Designing a minibinder against a Pseudoalteromonas orphan protein

Our target was an orphan protein from Pseudoalteromonas, or possibly one domain of it.

Target sequence: MLENTKLIDLVFGRIVKTVLKLILKFLQQNAEHIYCEFSMSYNYNGSLIQIAHPVQSISVNKSNVIFADKTGLKNTRFATNSDARLFVNWLKTS

The site combined a largely hydrophobic helical face with the exposed edge of a β-sheet. We began with a 65-residue minibinder.

Starting design: MKIYITEIISKKGFPVLTIRLKIPLSYSKIKKIFSNALKILKRLYKENIGDDDDPDFYLRIEQIA

Backbone model:
Amino acid sequence: MLENTKLIDLVFGRIVKTVLKLILKFLQQNAEHIYCEFSMSYNYNGSLIQIAHPVQSISVNKSNVIFADKTGLKNTRFATNSDARLFVNWLKTS
Amino acid sequence: MKIYITEIISKKGFPVLTIRLKIPLSYSKIKKIFSNALKILKRLYKENIGDDDDPDFYLRIEQIA
Repeated sequence: MLENTKLIDLVFGRIVKTVLKLILKFLQQNAEHIYCEFSMSYNYNGSLIQIAHPVQSISVNKSNVIFADKTGLKNTRFATNSDARLFVNWLKTS
Repeated sequence: MKIYITEIISKKGFPVLTIRLKIPLSYSKIKKIFSNALKILKRLYKENIGDDDDPDFYLRIEQIA
């Protein structure tokens, strides 16, 4: 079940991004001038990583990911290089 | 222009998505848009994850200006 937990977290992260895109589309359909700031949570083994968009930079060293978001630099350590790569891919996907 | 803080929150109490909006729409219109998005989230969760039952997600919407 540990492999299923990782798949569930990944699929959920993608669903959240899809819902955000839909919310932005609905808002833009109803108003000409909107300003929004958003943050998301990425779930990794029960821990939450908060991302306050936009992400300005990403640096990866093996299983460590350092990223800069609106609140500053954050350092997140993953159990494996593969887990770190999945998180980085999720950060980069619009 | 009005300012809202909107959140989609999981049943476990953690925020999934937080959006701060500056927009010329009424609270009732914001609630309608986000309620529709919440229904879509619940459907996508069930279709793609589907294991446990119904994830309870809920909205919190606060107008702050």

The binder's second strand paired with the target's strand at Y35, E37 and S39, while its helix lay against the target's helical face. All structures and binding outcomes here were computed from modelled interfaces, and none was measured. In each round, a script mutated the best binder so far, the incumbent.

Round 1. Per the model, F14W with L41D probably lowered affinity sharply. Binder F14, in a loop, had rested on target L48, and helix residue L41 on target V19. No reliable pose emerged. Burying aspartate against a hydrophobic surface seemed the likelier problem, although the larger tryptophan could have contributed. The starting design remained the incumbent.

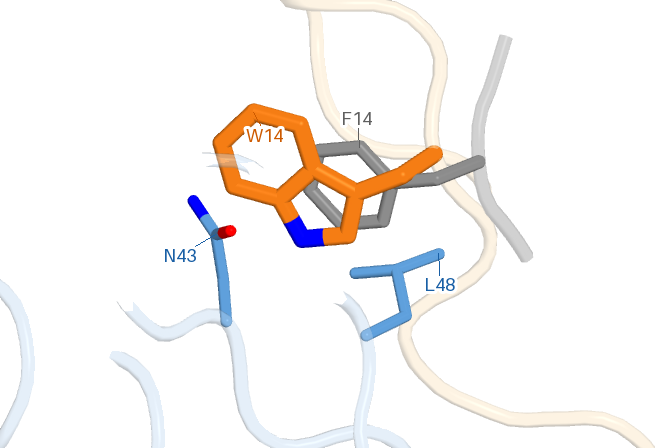
F14W near target N43 and L48, with the old side chain gray, the new one orange and target residues blue. Dashes in these pictures mark polar contacts in a single prediction; only those that persist from model to model count as bonds in the text.

Round 2. Carrying I19V, I23V and L41F, the binder was predicted to bind better than the incumbent. Where leucine had reached only target V19, phenylalanine also met F12 and I15, plausibly filling the helical interface more fully. The shorter strand residues gave up contacts: binder V19 left target I23, and binder V23 kept target I34 but lost L27 and A31. Backbone hydrogen bonds also appeared from binder P15 to target Q50 and binder V16 to target S41. The credit could not be divided, and all three mutations were carried forward.

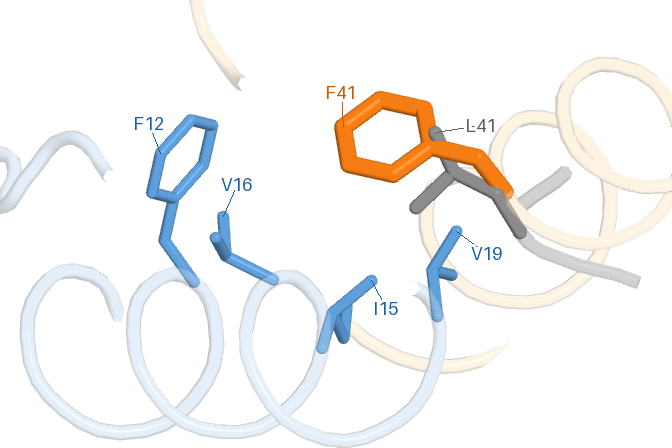
L41F with target F12, I15, V16 and V19.

Round 3. For M1E with I40W, the model expected binding to hold. The binder's terminal methionine had lain against target H33 and Y35, whereas glutamate only grazed H33. On the helix, tryptophan kept isoleucine's contact with target L22 but lost F26. These peripheral positions apparently tolerated some change, and the incumbent stayed.

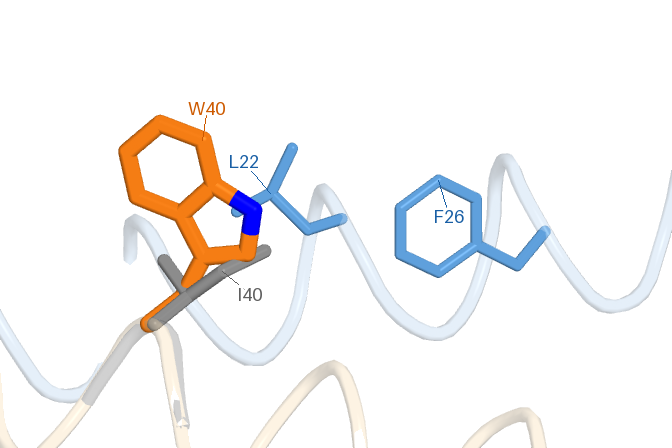
I40W with target L22 and F26.

Round 4. Carrying F14R and D53P, the modelled complex appeared more stable than the incumbent's. Binder F14 had by now only brushed target L48, and arginine lightly touched S47 and L48. Loop position 53 had no lasting target contact before or after. The contacts did not explain the gain, though arginine might have suited an exposed position and proline might have stiffened its loop. Both were kept.

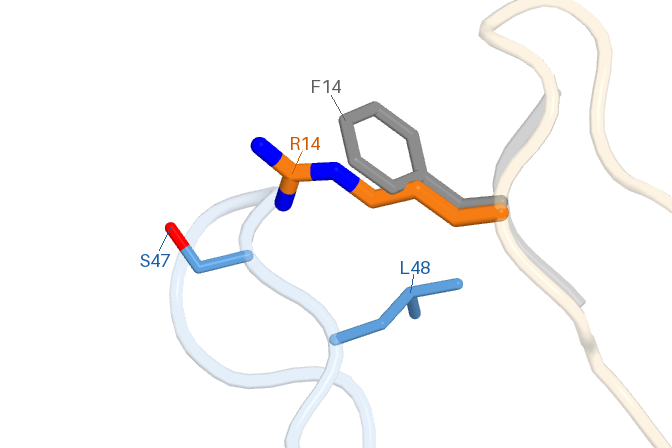
F14R beside target S47 and L48.

Round 5. Our calculations indicated that K22P with A37G disfavored complex formation. Binder K22 had both packed against target Y35 and paired with its backbone. Proline, which has no amide hydrogen to donate, lost that pairing. Glycine weakened the contact that binder A37 had made with target I23, and may also have loosened the helix. Neither was kept.

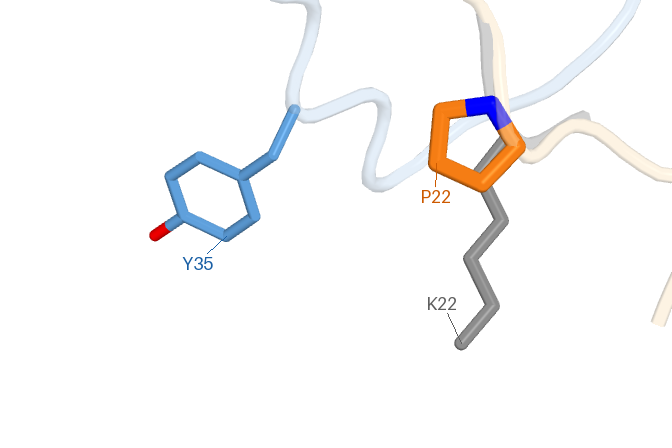
K22P beside target Y35.

Round 6. Following P15A, V19L and Y45S, the complex was predicted to be less stable. Alanine preserved the backbone hydrogen bond to target Q50, and leucine packed on target L20 and C36, which valine had only skimmed. Serine, however, gave up the contact between binder Y45 and target F12. Losing that aromatic packing plausibly outweighed any gain on the strand, and the incumbent stood.

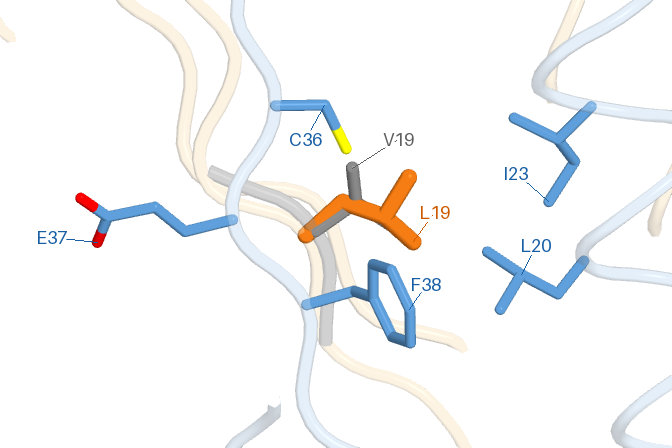
V19L among target L20, I23, C36, E37 and F38.

Round 7. Per the model, T6A with D56E probably left affinity unchanged. Neither position, one on the binder's first strand and one in a loop, held a steady contact with the target in either form. Binder L17 picked up packing on target V16, V19 and I23 without evident benefit, so we kept the incumbent.

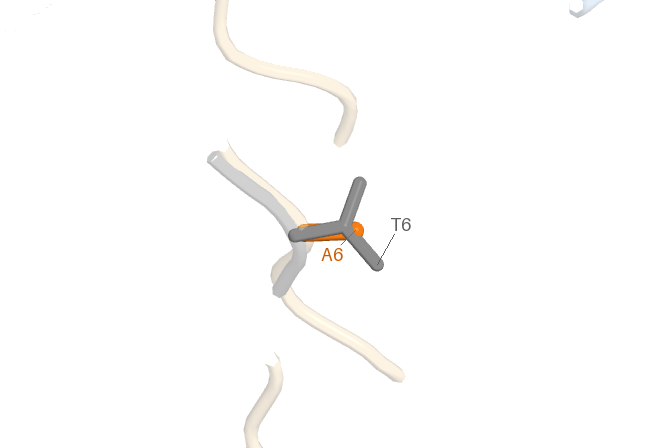
T6A, with no target residue close enough to be drawn.

Round 8. Carrying R20D, K29R and A37D, the binder was predicted to bind far worse than the incumbent, and could not be placed confidently. Binder R20 had paired with the backbone of target E37, K29 had hydrogen-bonded to target N30, and A37 had sat against target I23. One aspartate may have repelled E37, while the other put charge against a hydrophobic surface. All three were discarded.

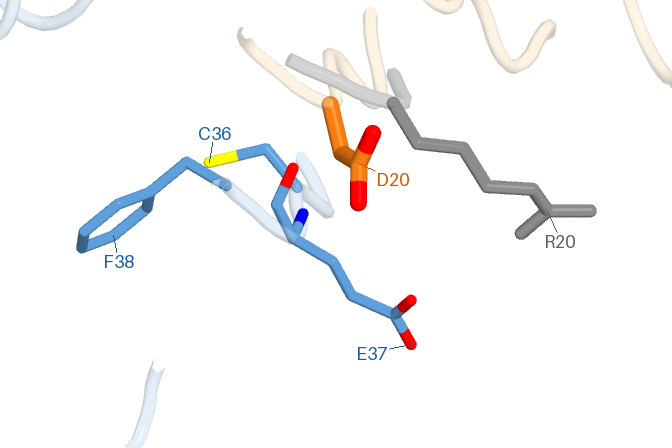
R20D near target C36, E37 and F38, with the variant laid onto the earlier design's pose.

Round 9. For V19T with I30V, the model expected binding to stay about level. Threonine, branched like valine and so suited to a strand, packed on target C36. On the binder's helix, valine lost the faint touch that I30 had made with target L27. Neither original side chain had contributed much contact, which probably explained the tolerance. The incumbent remained.

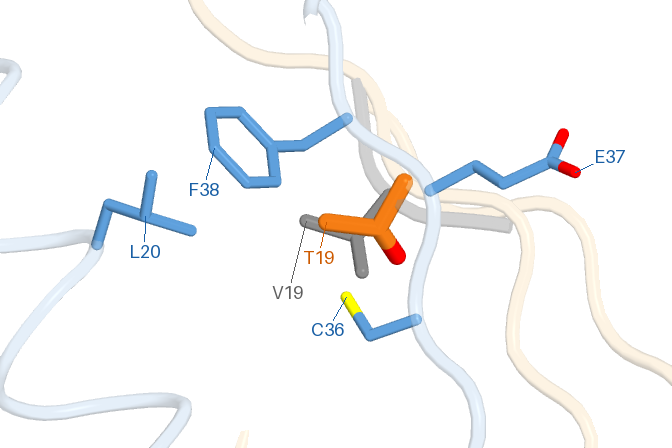
V19T with target L20, C36, E37 and F38.

Round 10. Carrying P15Q and R20N, the modelled complex appeared far less stable than the incumbent's, with no dependable pose. Binder P15 and R20 had bonded through their backbones to target Q50 and E37. Other side chains could in principle do the same, so the cause may have been conformational: glutamine removed proline's constraint, and asparagine is a poor strand former. We kept neither.

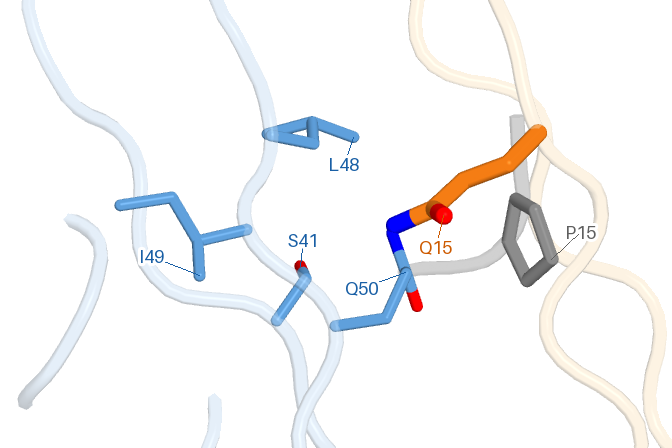
P15Q near target S41, L48, I49 and Q50, with the variant laid onto the earlier design's pose.

Round 11. Our calculations indicated that F34E, I40T and F41L strongly disfavored complex formation. These binder helix residues had covered target I23, L22 and the F12, I15 and V19 patch, respectively. The variant had no trustworthy pose and was dropped. Since leucine at 41 had supported a modelled interface in the starting design, suspicion fell more on the polar replacements, especially glutamate facing target I23.

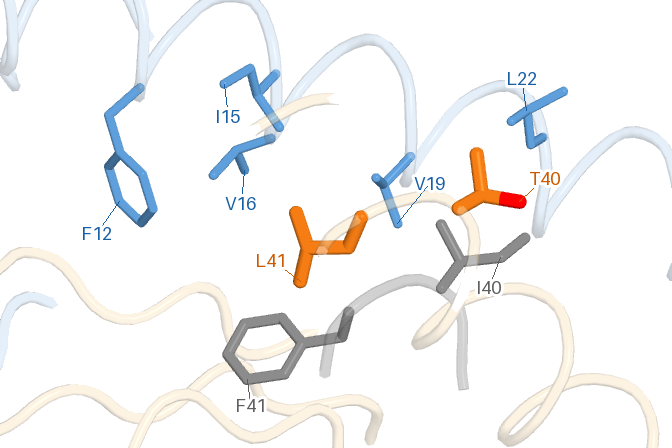
F41L and I40T with target F12, I15, V16, V19 and L22.

Round 12. Following L21W and Y45K, the complex was predicted to be much less stable. Binder L21 had packed from the strand onto target L27, and Y45 from the helix onto target F12. The model found no convincing arrangement. Tryptophan may have been too bulky for its space, and lysine a poor partner for the phenyl ring. The incumbent stayed.

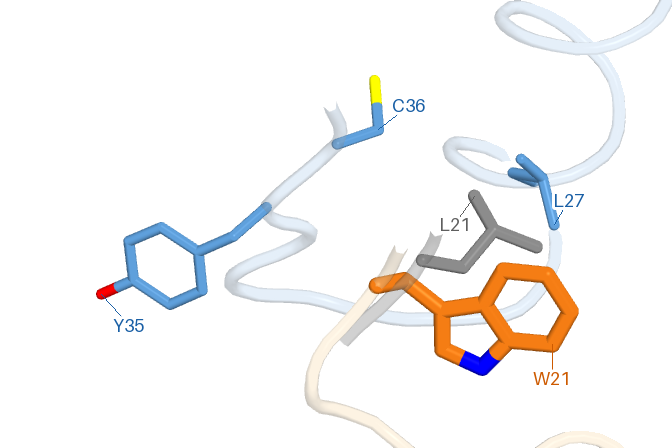
L21W near target L27, Y35 and C36, with the variant laid onto the earlier design's pose.

Round 13. Per the model, I8V with P24R probably lowered affinity. Binder I8, on the first strand, had just reached target V19, and loop residue P24 had rested on target A31. Neither replacement held a steady contact. These small losses offered no firm explanation, and the mutations were set aside.

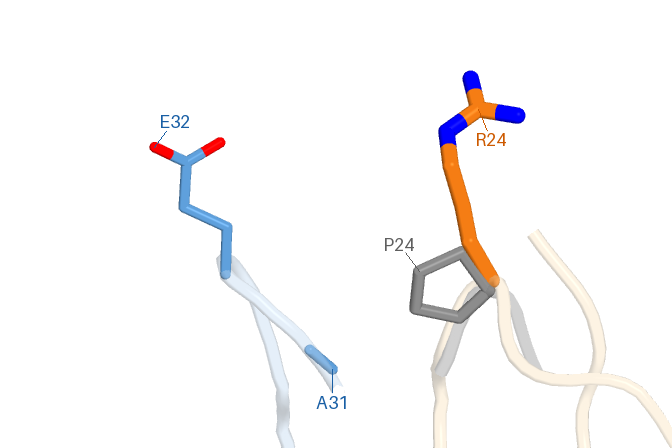
P24R near target A31 and E32.

Round 14. Carrying P15L, R20K and P24Y, the binder was predicted to bind worse than the incumbent. Leucine kept the backbone bond to target Q50 and added one to S41, and lysine maintained the pairing with target E37. Tyrosine lost the contact with target A31, while binder M1 and L17 slipped off target H33 and L20. Preserving backbone bonds was apparently not enough, and none was kept.

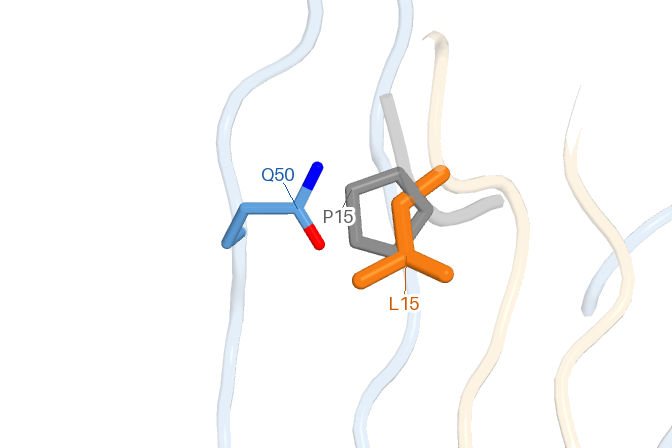
P15L beside target Q50.

Round 15. For L17T with Y45L, the model expected binding to fall. On the binder's strand, threonine traded leucine's packing on target L20 for a hydrogen bond to the backbone of target S39. Leucine at 45 still met target F12, but without an aromatic ring. The new bond seemingly could not repay the reduced hydrophobic surface, so the incumbent remained.

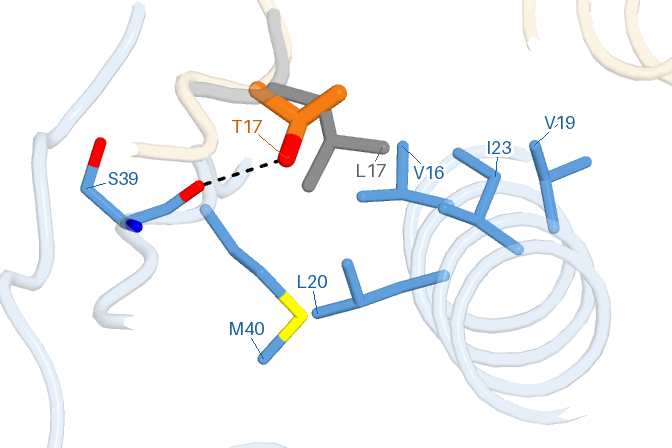
L17T among target V16, V19, L20, I23, S39 and M40.

Round 16. Carrying L17V, F34H and A37L, the modelled complex appeared much less stable than the incumbent's and lacked a credible pose. Binder L17 had touched target L20, while F34 and A37 had shared target I23. Valine shortened the reach, histidine added polarity, and leucine may have crowded a space suited to alanine. All were rejected.

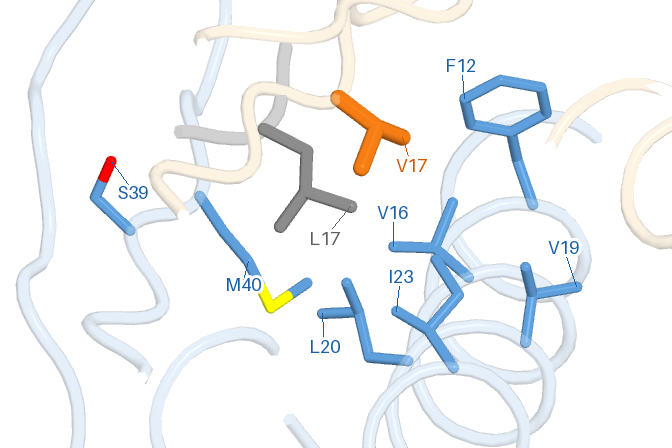
L17V among target F12, V16, V19, L20, I23, S39 and M40.

Round 17. Our calculations indicated that I33F, F34K and I40T heavily disfavored complex formation. The original helix residues had packed on target F26, I23 and L22, respectively, and the variant could not be positioned reliably. As with glutamate and histidine, a polar replacement for binder F34 accompanied a large predicted loss, although none was tested alone. The incumbent stood.

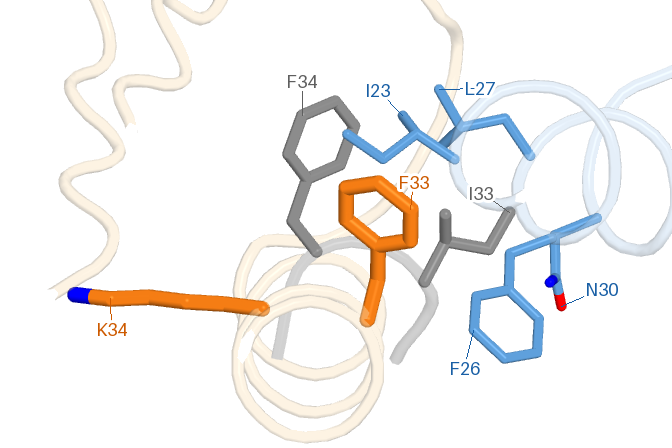
I33F and F34K with target I23, F26, L27 and N30.

Round 18. Following S10D and P24D, the complex was predicted to be more stable. At binder loop position 10, aspartate grazed target L48 just as serine had. At 24, it lost the contact with target A31, as arginine and tyrosine had, so that loss alone could not account for the earlier declines. Binder I33 gained packing on target N30, while binder V23 left target I34. The contacts did not explain the improvement, and both mutations were kept.

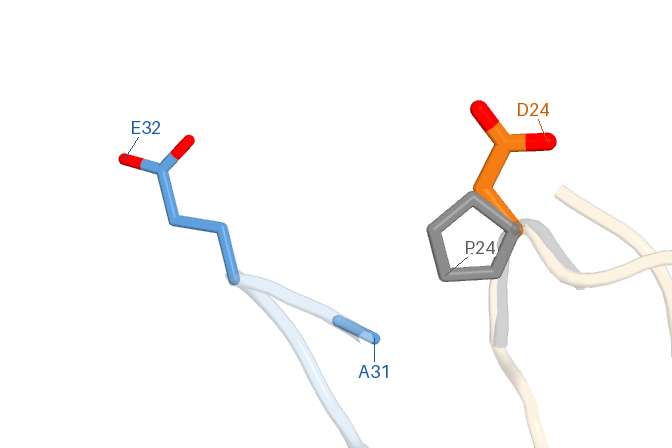
P24D near target A31 and E32.

That variant was the best overall, carrying S10D, F14R, I19V, I23V, P24D, L41F and D53P.

Final design: MKIYITEIIDKKGRPVLTVRLKVDLSYSKIKKIFSNALKIFKRLYKENIGDDPDPDFYLRIEQIA

It was predicted to bind far better than the starting design, with a confidently modelled interface. In that model, binder R14 also packed on target L48 and hydrogen-bonded to the backbone of G46.

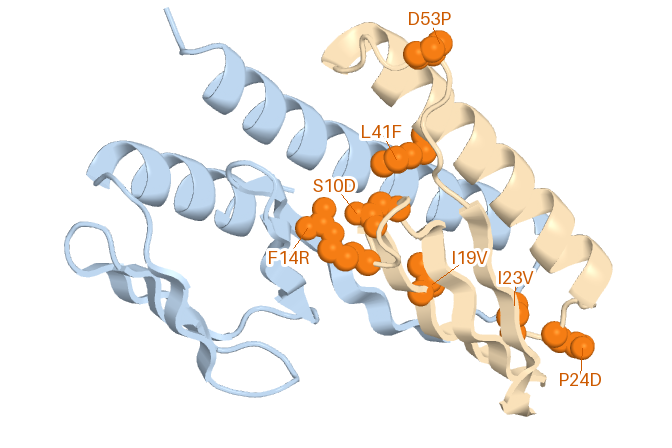
The final complex, with the target pale blue, the binder pale orange and side chains that differ from the start as orange spheres.

So what did this target want? The predictions favored an unbroken strand pairing, with binder V16, T18, R20 and K22 bonded to the backbones of target S41, S39, E37 and Y35. They favored keeping proline at binder position 15, arginine at 20, and leucines at 17 and 21 against target L20 and L27.

On the binder's helix, they favored hydrophobic side chains of fitting size: F34 and the small A37 against target I23, F41 against target I15 and V19, and Y45 against target F12. Binder I33, I40, L44 and I49 completed that surface. Charged residues fared best in the binder's loops, at 10, 14 and 24.

The predictions argued against polar or charged residues at binder positions 34, 37, 41 and 45, extra bulk at 21 or 37, and proline, aspartate or asparagine within the paired strand. Because mutations always came in groups, each of these preferences remained an inference.